# Side-chain replacements in a minibinder against an Actinomycetota carrier domain-containing protein

The surface covered by the binder was a patch of helix and loop on a carrier domain-containing protein from Actinomycetota. It combined the nonpolar faces of a valine, a proline and a tyrosine with a serine hydroxyl and several charged side chains. The binder was a helical miniprotein of 83 residues. All structures and binding effects described here came from computation, not from measurement.

Target sequence: MFNRKKVQRPQGPLTEQALRQWLVDYLVVHVEIPREDIDTAKTFEAYGLDSRVAVQVSGALEKVIERRLSPGLLYEYQSIDALTAHLTAELKL

Starting binder sequence: GREEADRGKAFIRSFAREIEDPEEREGLLEFTEYSYQPKKAYLAAVEAGREPSASNRMFAEVFDKDVRNFKRLRREQRRRRGQ

A model of the two together, with the target as the first chain:
Amino acid sequence: MFNRKKVQRPQGPLTEQALRQWLVDYLVVHVEIPREDIDTAKTFEAYGLDSRVAVQVSGALEKVIERRLSPGLLYEYQSIDALTAHLTAELKL
Amino acid sequence: GREEADRGKAFIRSFAREIEDPEEREGLLEFTEYSYQPKKAYLAAVEAGREPSASNRMFAEVFDKDVRNFKRLRREQRRRRGQ
């Protein structure tokens, strides 16, 4: 339990807002960014996230959307807003 | 150059193999290949006297930062085990 905290998968159909909220929660719980520091327009680089964290985030996100993701996507769509907008369009949500 | 980049890639791969969680291990191995390809393209462009793309330059920098970061993490892990 204490070694494997999990962010709850979104219930029901995936929406852009559900993905956005999931990413916010993931950064708070697993990357330990204070919730008050979360700004969905802020870049992942501005949080100080490195490629190991990018791999963690993309791997967890793959399980949520049930689709293969490259960690490089976080460098192409560099904020929570940009990434969720891209995924919403690609997944036709 | 290319030889140094190859040594850096080999180092990250050796670091990744020590990761116990297979999903994290495989993810890092995959991302290392993903960033190494633009690093190679960046070096090839410079050698040929061509301007590298902005994307290749960016991922080449990511690759170089990863090499430094994971070397630092490896040293920190070894110090803690020695304490």

In the starting model, the binder's second helix laid Phe31 against target Ser51, Val55, Pro71 and Tyr75, while Tyr34 covered target Gly72 and hydrogen-bonded to target Glu76. On the same helix, Glu23 and Glu30 formed salt bridges with target Lys63 and Arg68, respectively. From the binder's third helix, Met58, Phe59 and Val62 gathered around target Tyr75, Asp66 hydrogen-bonded to target Ser51, and Phe70 rested against target Arg52. Each design was made from, and compared with, the best one so far, termed the incumbent.

1. The design combining Leu28Met, Ser35Ala, Asn69Gln and Phe70Met had lower predicted affinity than the incumbent. In the second helix, Leu28 had grazed target Val55 and Ser35 had lacked a steady partner; in the third, Asn69 had grazed target Asp50 and Phe70 had lain against target Arg52. Losing an aromatic face beside that arginine may have mattered, but the variant could not be placed reliably and no replacement was isolated. The starting design was retained.

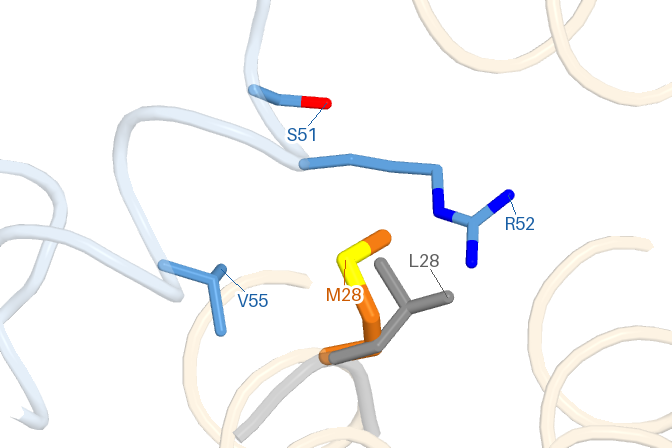
Binder Leu28Met beside target Ser51, Arg52 and Val55, with the old side chain in gray, the new one in orange and target residues in blue. The close-ups each come from a single predicted structure, whose polar contacts are dashed; only those that persist from model to model count as bonds in the text.

2. According to the model, Glu23Asn with Asp66Met probably lowered affinity by a large margin, and the pair was discarded. Asparagine removed the charge that had paired with target Lys63, and methionine removed the carboxylate that had accepted a hydrogen bond from target Ser51. Either loss could have contributed, and no dependable complex emerged to distinguish them.

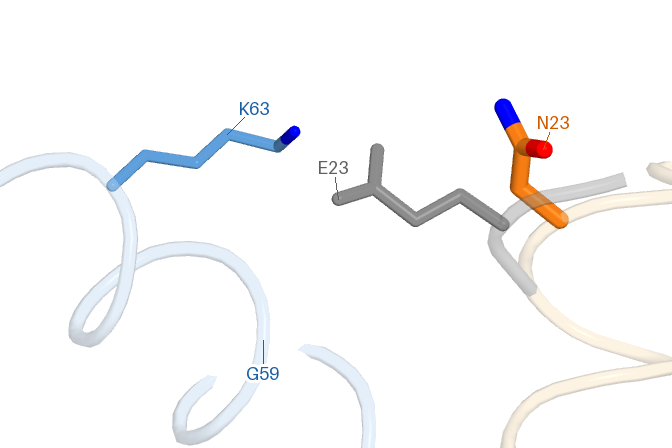
Binder Glu23Asn with target Gly59 and Lys63.

3. With Ile12Asp, predicted binding weakened greatly, leaving the incumbent in place. Ile12, in the first helix, had made no stable contact with the target, and the variant's bound arrangement was uncertain. The contacts therefore did not explain the result.

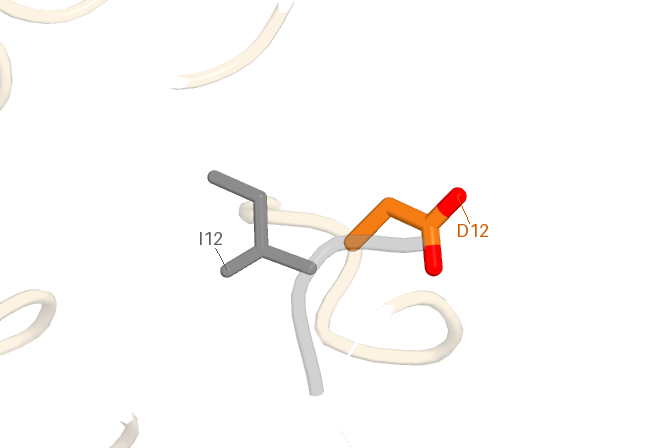
Binder Ile12Asp laid onto the earlier design's pose, with no target residue near enough to be drawn.

4. Once Leu73Pro was introduced, binding was expected to decrease, and the replacement was not kept. Leu73 had only brushed target Arg52, so little direct contact was at stake. Proline lacks the backbone amide hydrogen that helical bonding requires, and distortion of the third helix was a plausible cause, although no reliable complex was available to confirm it.

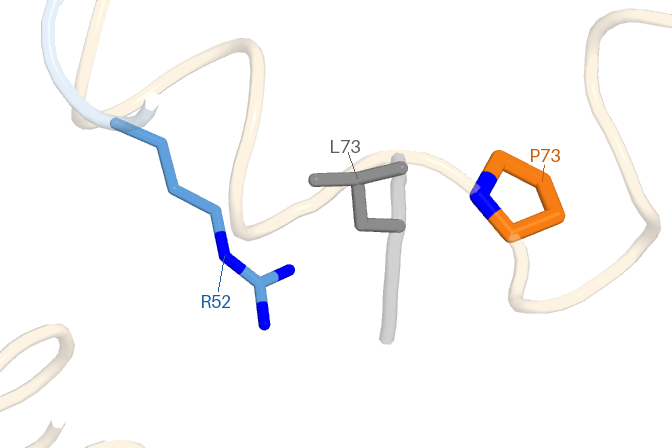
Binder Leu73Pro laid onto the earlier design's pose, beside target Arg52.

5. When Phe31Tyr was put into the binder, computed affinity fell sharply. Phenylalanine had nestled among target Ser51, Val55, Pro71 and Tyr75, whereas the tyrosine variant found no well-defined placement. The two residues differ only by a hydroxyl, which suggested that this largely nonpolar site lacked either room or a suitably placed hydrogen-bond partner at the ring's tip. Phe31 stayed.

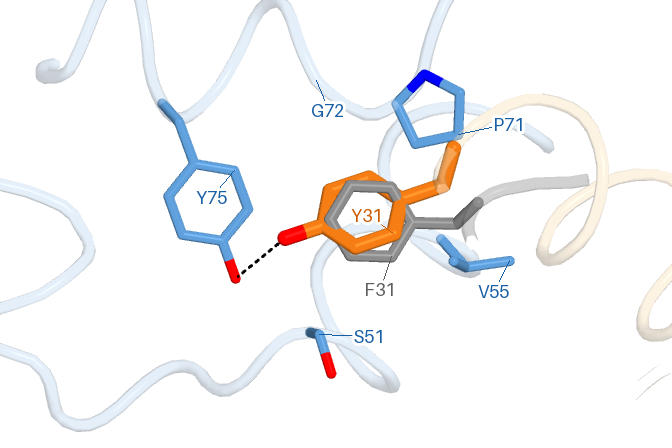
Binder Phe31Tyr among target Ser51, Val55, Pro71, Gly72 and Tyr75.

6. The design carrying Glu23Asp, Leu28Met, Glu30Met and Tyr34His roughly matched the incumbent in predicted affinity and did not displace it. The second helix gave up its salt bridges to target Lys63 and Arg68, along with the contacts of Tyr34 with target Gly72 and Glu76. Meanwhile Met28 settled against target Ser51, Ile19 met target Arg52, and Glu24 hydrogen-bonded to target Gln56. These gains may have offset the losses.

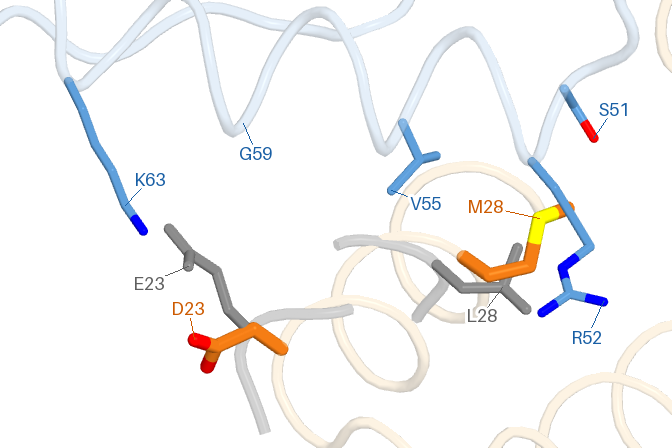
Binder Leu28Met and Glu23Asp with target Ser51, Arg52, Val55, Gly59 and Lys63.

7. The model indicated that Val62Trp probably reduced affinity severely, so valine was retained. Val62 had sat against target Tyr75 alongside binder Met58 and Phe59. The much larger indole may have crowded this closely fitted group, although the variant gave no trustworthy bound structure in which to look for a clash.

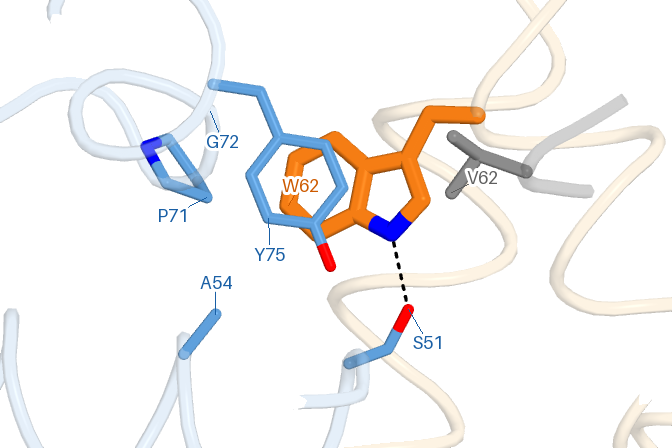
Binder Val62Trp with target Ser51, Ala54, Pro71, Gly72 and Tyr75.

8. With Lys9Arg, Phe31Met, Arg50Glu and Glu76Arg in the binder, predicted binding improved, and this design became the incumbent. Met31 kept target Pro71 and Tyr75, added Gly72 and relinquished Ser51 and Val55, while binder Glu30 gained contact with target Pro71. The flexible, nonpolar methionine thus appeared compatible with the site. The other replaced positions had no steady target partners before or after, but could have acted indirectly, so no single change could be credited.

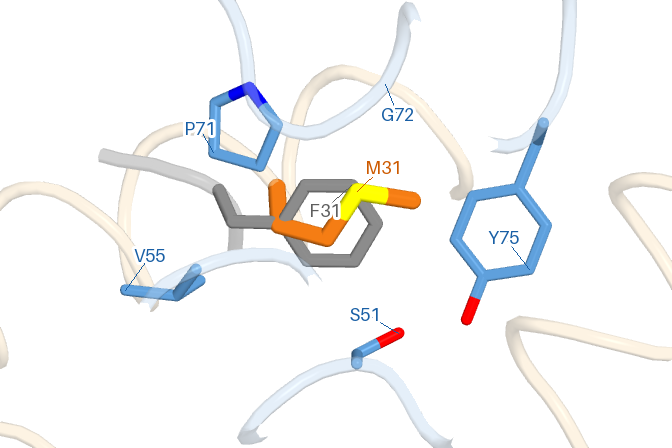
Binder Phe31Met among target Ser51, Val55, Pro71, Gly72 and Tyr75.

9. Once Met31Ser was made, binding was expected to drop far below that of the incumbent. Methionine had reached target Pro71, Gly72 and Tyr75; with serine, the binder could not be positioned with confidence. A short polar side chain presumably left that nonpolar surface uncovered, and the replacement was dropped.

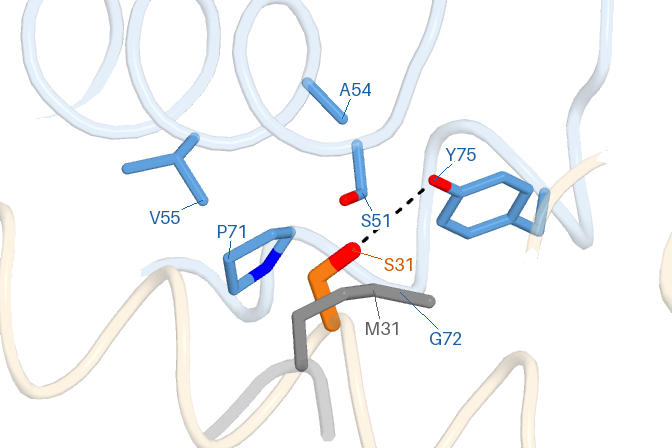
Binder Met31Ser with target Ser51, Ala54, Val55, Pro71, Gly72 and Tyr75.

10. When Gly27Ala was placed in the second helix, modelled affinity fell steeply, and glycine was kept. Gly27 had lain just within reach of target Val55 and Pro71, and the alanine variant yielded no convincing complex. The helix probably passed too close to the target there to accommodate even a methyl group, so sparse contact need not have meant spare room.

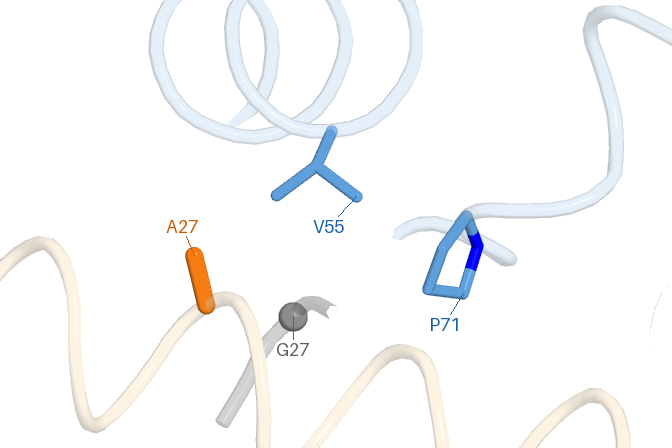
Binder Gly27Ala beside target Val55 and Pro71.

11. The Pro38Lys design showed increased predicted affinity and became the incumbent. Neither residue held a steady contact with the target. Elsewhere, binder Ile19, Glu24 and Met31 gained contacts with target Arg52, Gln56 and Val55, respectively, while Tyr34 lost one with target Ser70. Removing a proline may have regularized the second helix and adjusted how it sat on the target.

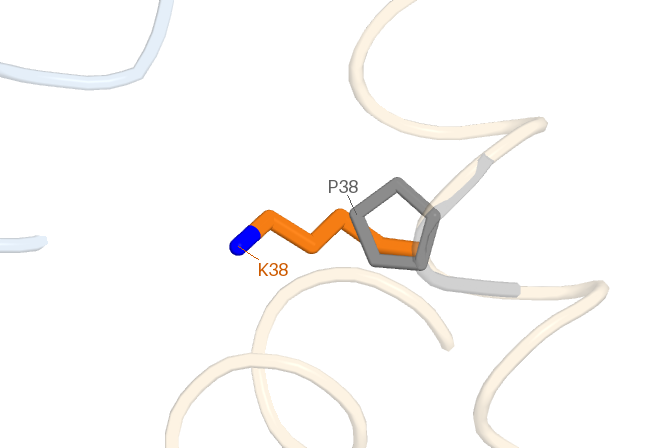
Binder Pro38Lys, with the old binder laid onto the new pose and no target residue near enough to be drawn.

12. By the model's estimate, Glu30Ala probably left affinity about unchanged, and it was not carried forward. Glu30 had formed a salt bridge with target Arg68 and leaned on Pro71, whereas alanine did neither. The bridge apparently contributed little on balance, perhaps because pairing charges barely repays the cost of removing their water, or because alanine's preference for helices compensated.

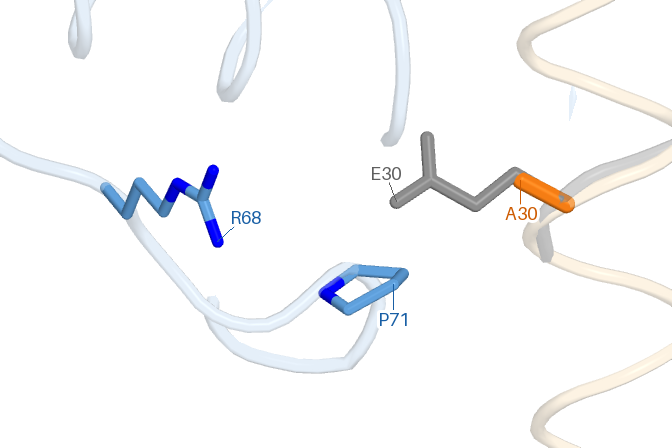
Binder Glu30Ala with target Arg68 and Pro71.

13. With Met31Phe and Phe70Tyr, computed binding strengthened, and both replacements entered the incumbent. The restored Phe31 added target Ser51 to the Val55, Pro71 and Tyr75 contacts made by methionine. Tyr70 preserved the contact with target Arg52 and added hydrogen bonds to that residue's backbone and to target Ser51. Fuller nonpolar coverage and new polar bonds were both plausible causes, which this design did not separate.

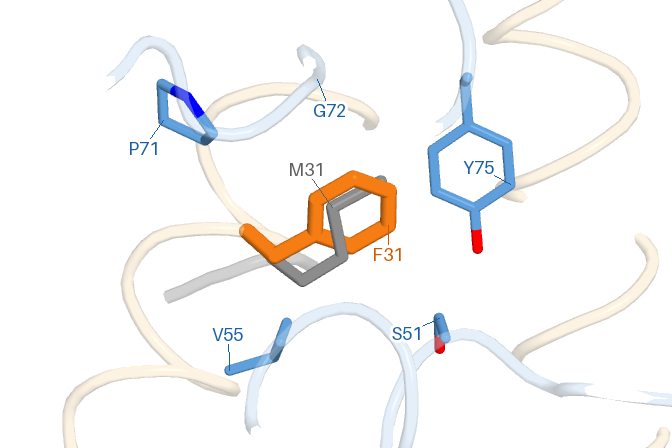
Binder Met31Phe among target Ser51, Val55, Pro71, Gly72 and Tyr75.

14. Once Ile12Asp was applied to this incumbent, binding was expected to increase, and the replacement was adopted. Position 12 still had no steady target partner, but binder Phe15 and Leu28 now pressed against target Arg52 in place of Ile19, and Tyr70 lost its hydrogen bonds to the target. A rearrangement around the arginine may have been responsible. The same replacement had been strongly unfavorable in design 3, so its effect evidently depended on the changes accumulated since.

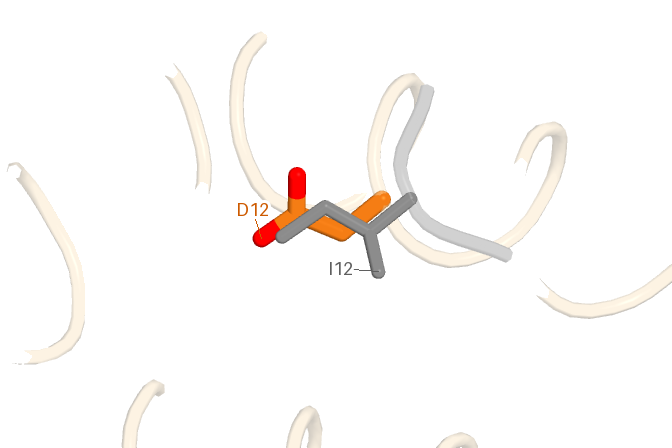
Binder Ile12Asp, with no target residue close enough to be shown.

15. When Asp21Ala and Asp66Asn were put into the binder, predicted affinity fell heavily, and neither was kept. Asp21, in a loop, had touched target Phe2, and Asp66 had hydrogen-bonded to target Ser51; the variant's placement was unresolved. Neutral asparagine generally accepts a hydroxyl's hydrogen bond less strongly than aspartate does. Together with design 2, this cast suspicion on the loss of Asp66, although that residue was never replaced alone.

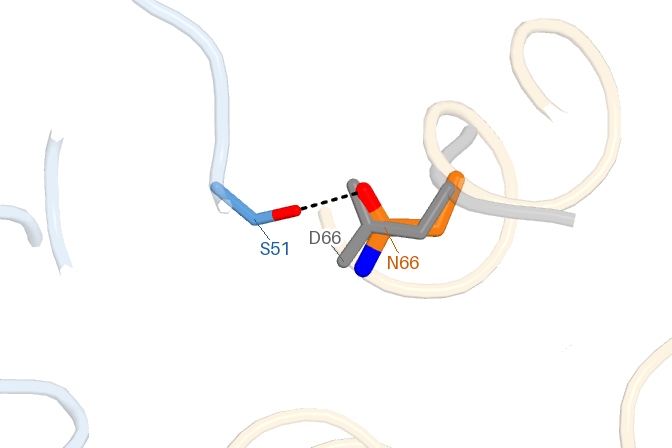
Binder Asp66Asn beside target Ser51.

16. In the model, Glu24Leu, Glu30Tyr, Phe31Tyr and Asn69Trp together probably lowered affinity greatly, and the incumbent stood. Glu24 had formed a salt bridge with target Arg52 and a hydrogen bond with Gln56, Glu30 had paired with target Arg68, and Asn69 had hydrogen-bonded to target Asp50. All became more hydrophobic, and no credible bound arrangement remained. Phe31Tyr had been very damaging alone in design 5 and might have sufficed here.

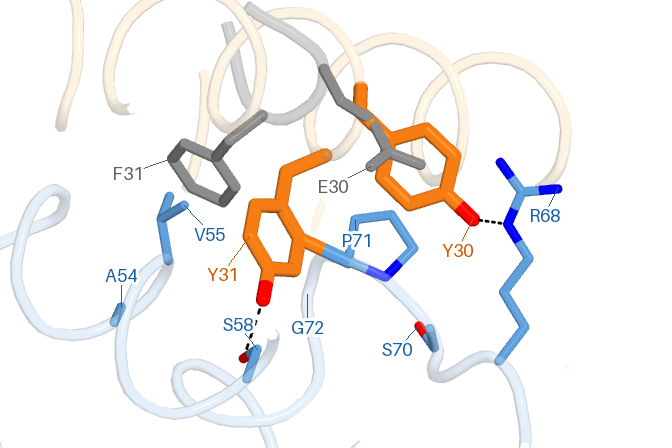
Binder Phe31Tyr and Glu30Tyr with target residues including Val55, Arg68, Pro71 and Gly72.

17. With Phe31Trp, predicted binding weakened, so phenylalanine remained. Tryptophan kept the contacts with target Ser51, Val55, Pro71 and Tyr75 and added a hydrogen bond to Ser51, but binder Tyr34 lost its bond to target Glu76. The larger ring may have shifted its neighbor one helical turn away, at a cost the new bond did not recover.

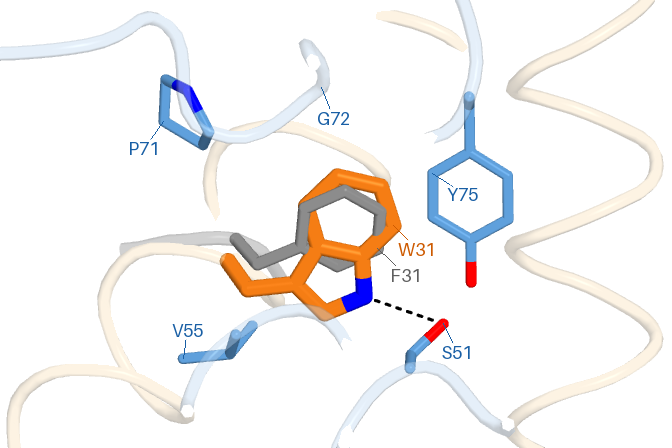
Binder Phe31Trp among target Ser51, Val55, Pro71, Gly72 and Tyr75.

18. Once Phe31Leu was introduced, binding was expected to decline relative to the incumbent, which was retained. Leucine still met target Ser51, Val55 and Pro71 but no longer reached Tyr75. Binder Tyr34 and Tyr70 also lost contact with target Gly72 and Arg52, respectively. Nonpolar character alone thus seemed insufficient without the length to span the site.

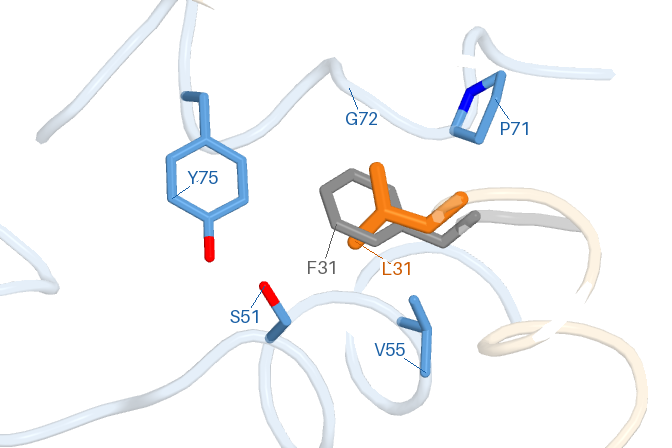
Binder Phe31Leu among target Ser51, Val55, Pro71, Gly72 and Tyr75.

The best design overall was design 14, which was predicted to bind far better than the starting sequence and had a confidently modelled interface. It carried Lys9Arg, Ile12Asp, Pro38Lys, Arg50Glu, Phe70Tyr and Glu76Arg, position 31 having returned to phenylalanine. Of the changed residues, only Tyr70 steadily contacted the target.

Final binder sequence: GREEADRGRAFDRSFAREIEDPEEREGLLEFTEYSYQKKKAYLAAVEAGEEPSASNRMFAEVFDKDVRNYKRLRRRQRRRRGQ

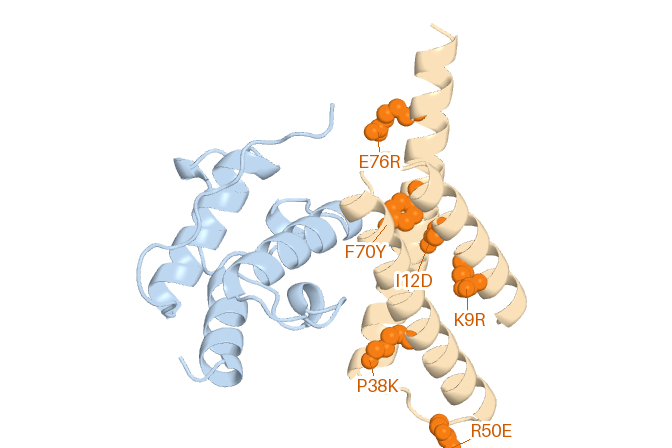
The whole final complex, with the target in pale blue, the binder in pale orange and side chains differing from the start as orange spheres.

Taken together, the predictions favored a closely fitted nonpolar center. Binder Phe31 spanned target Ser51, Val55, Pro71 and Tyr75, supported by Tyr34 over target Pro71 and Gly72 and by Met58, Phe59 and Val62 around target Tyr75. At position 31, methionine appeared workable, leucine and tryptophan were worse than phenylalanine, and tyrosine and serine were strongly disfavored. Added bulk nearby was also penalized, which argued for glycine at 27 and a compact side chain at 62.

Around this center, the favored design enclosed target Arg52 with binder Phe15, Leu28 and Tyr70 and met its charge with Glu24. Short polar side chains, Asp66 and Asn69, hydrogen-bonded to target Ser51 and Asp50, respectively, although their individual worth was not isolated. Binder Glu23, Glu30 and Lys65 paired with target Lys63, Arg68 and Glu45, but the Glu30 bridge, at least, appeared dispensable. Beyond the main contacts, the predictions favored avoiding proline at helical positions 38 and 73, and they supported aspartate at 12 only in the later sequence background.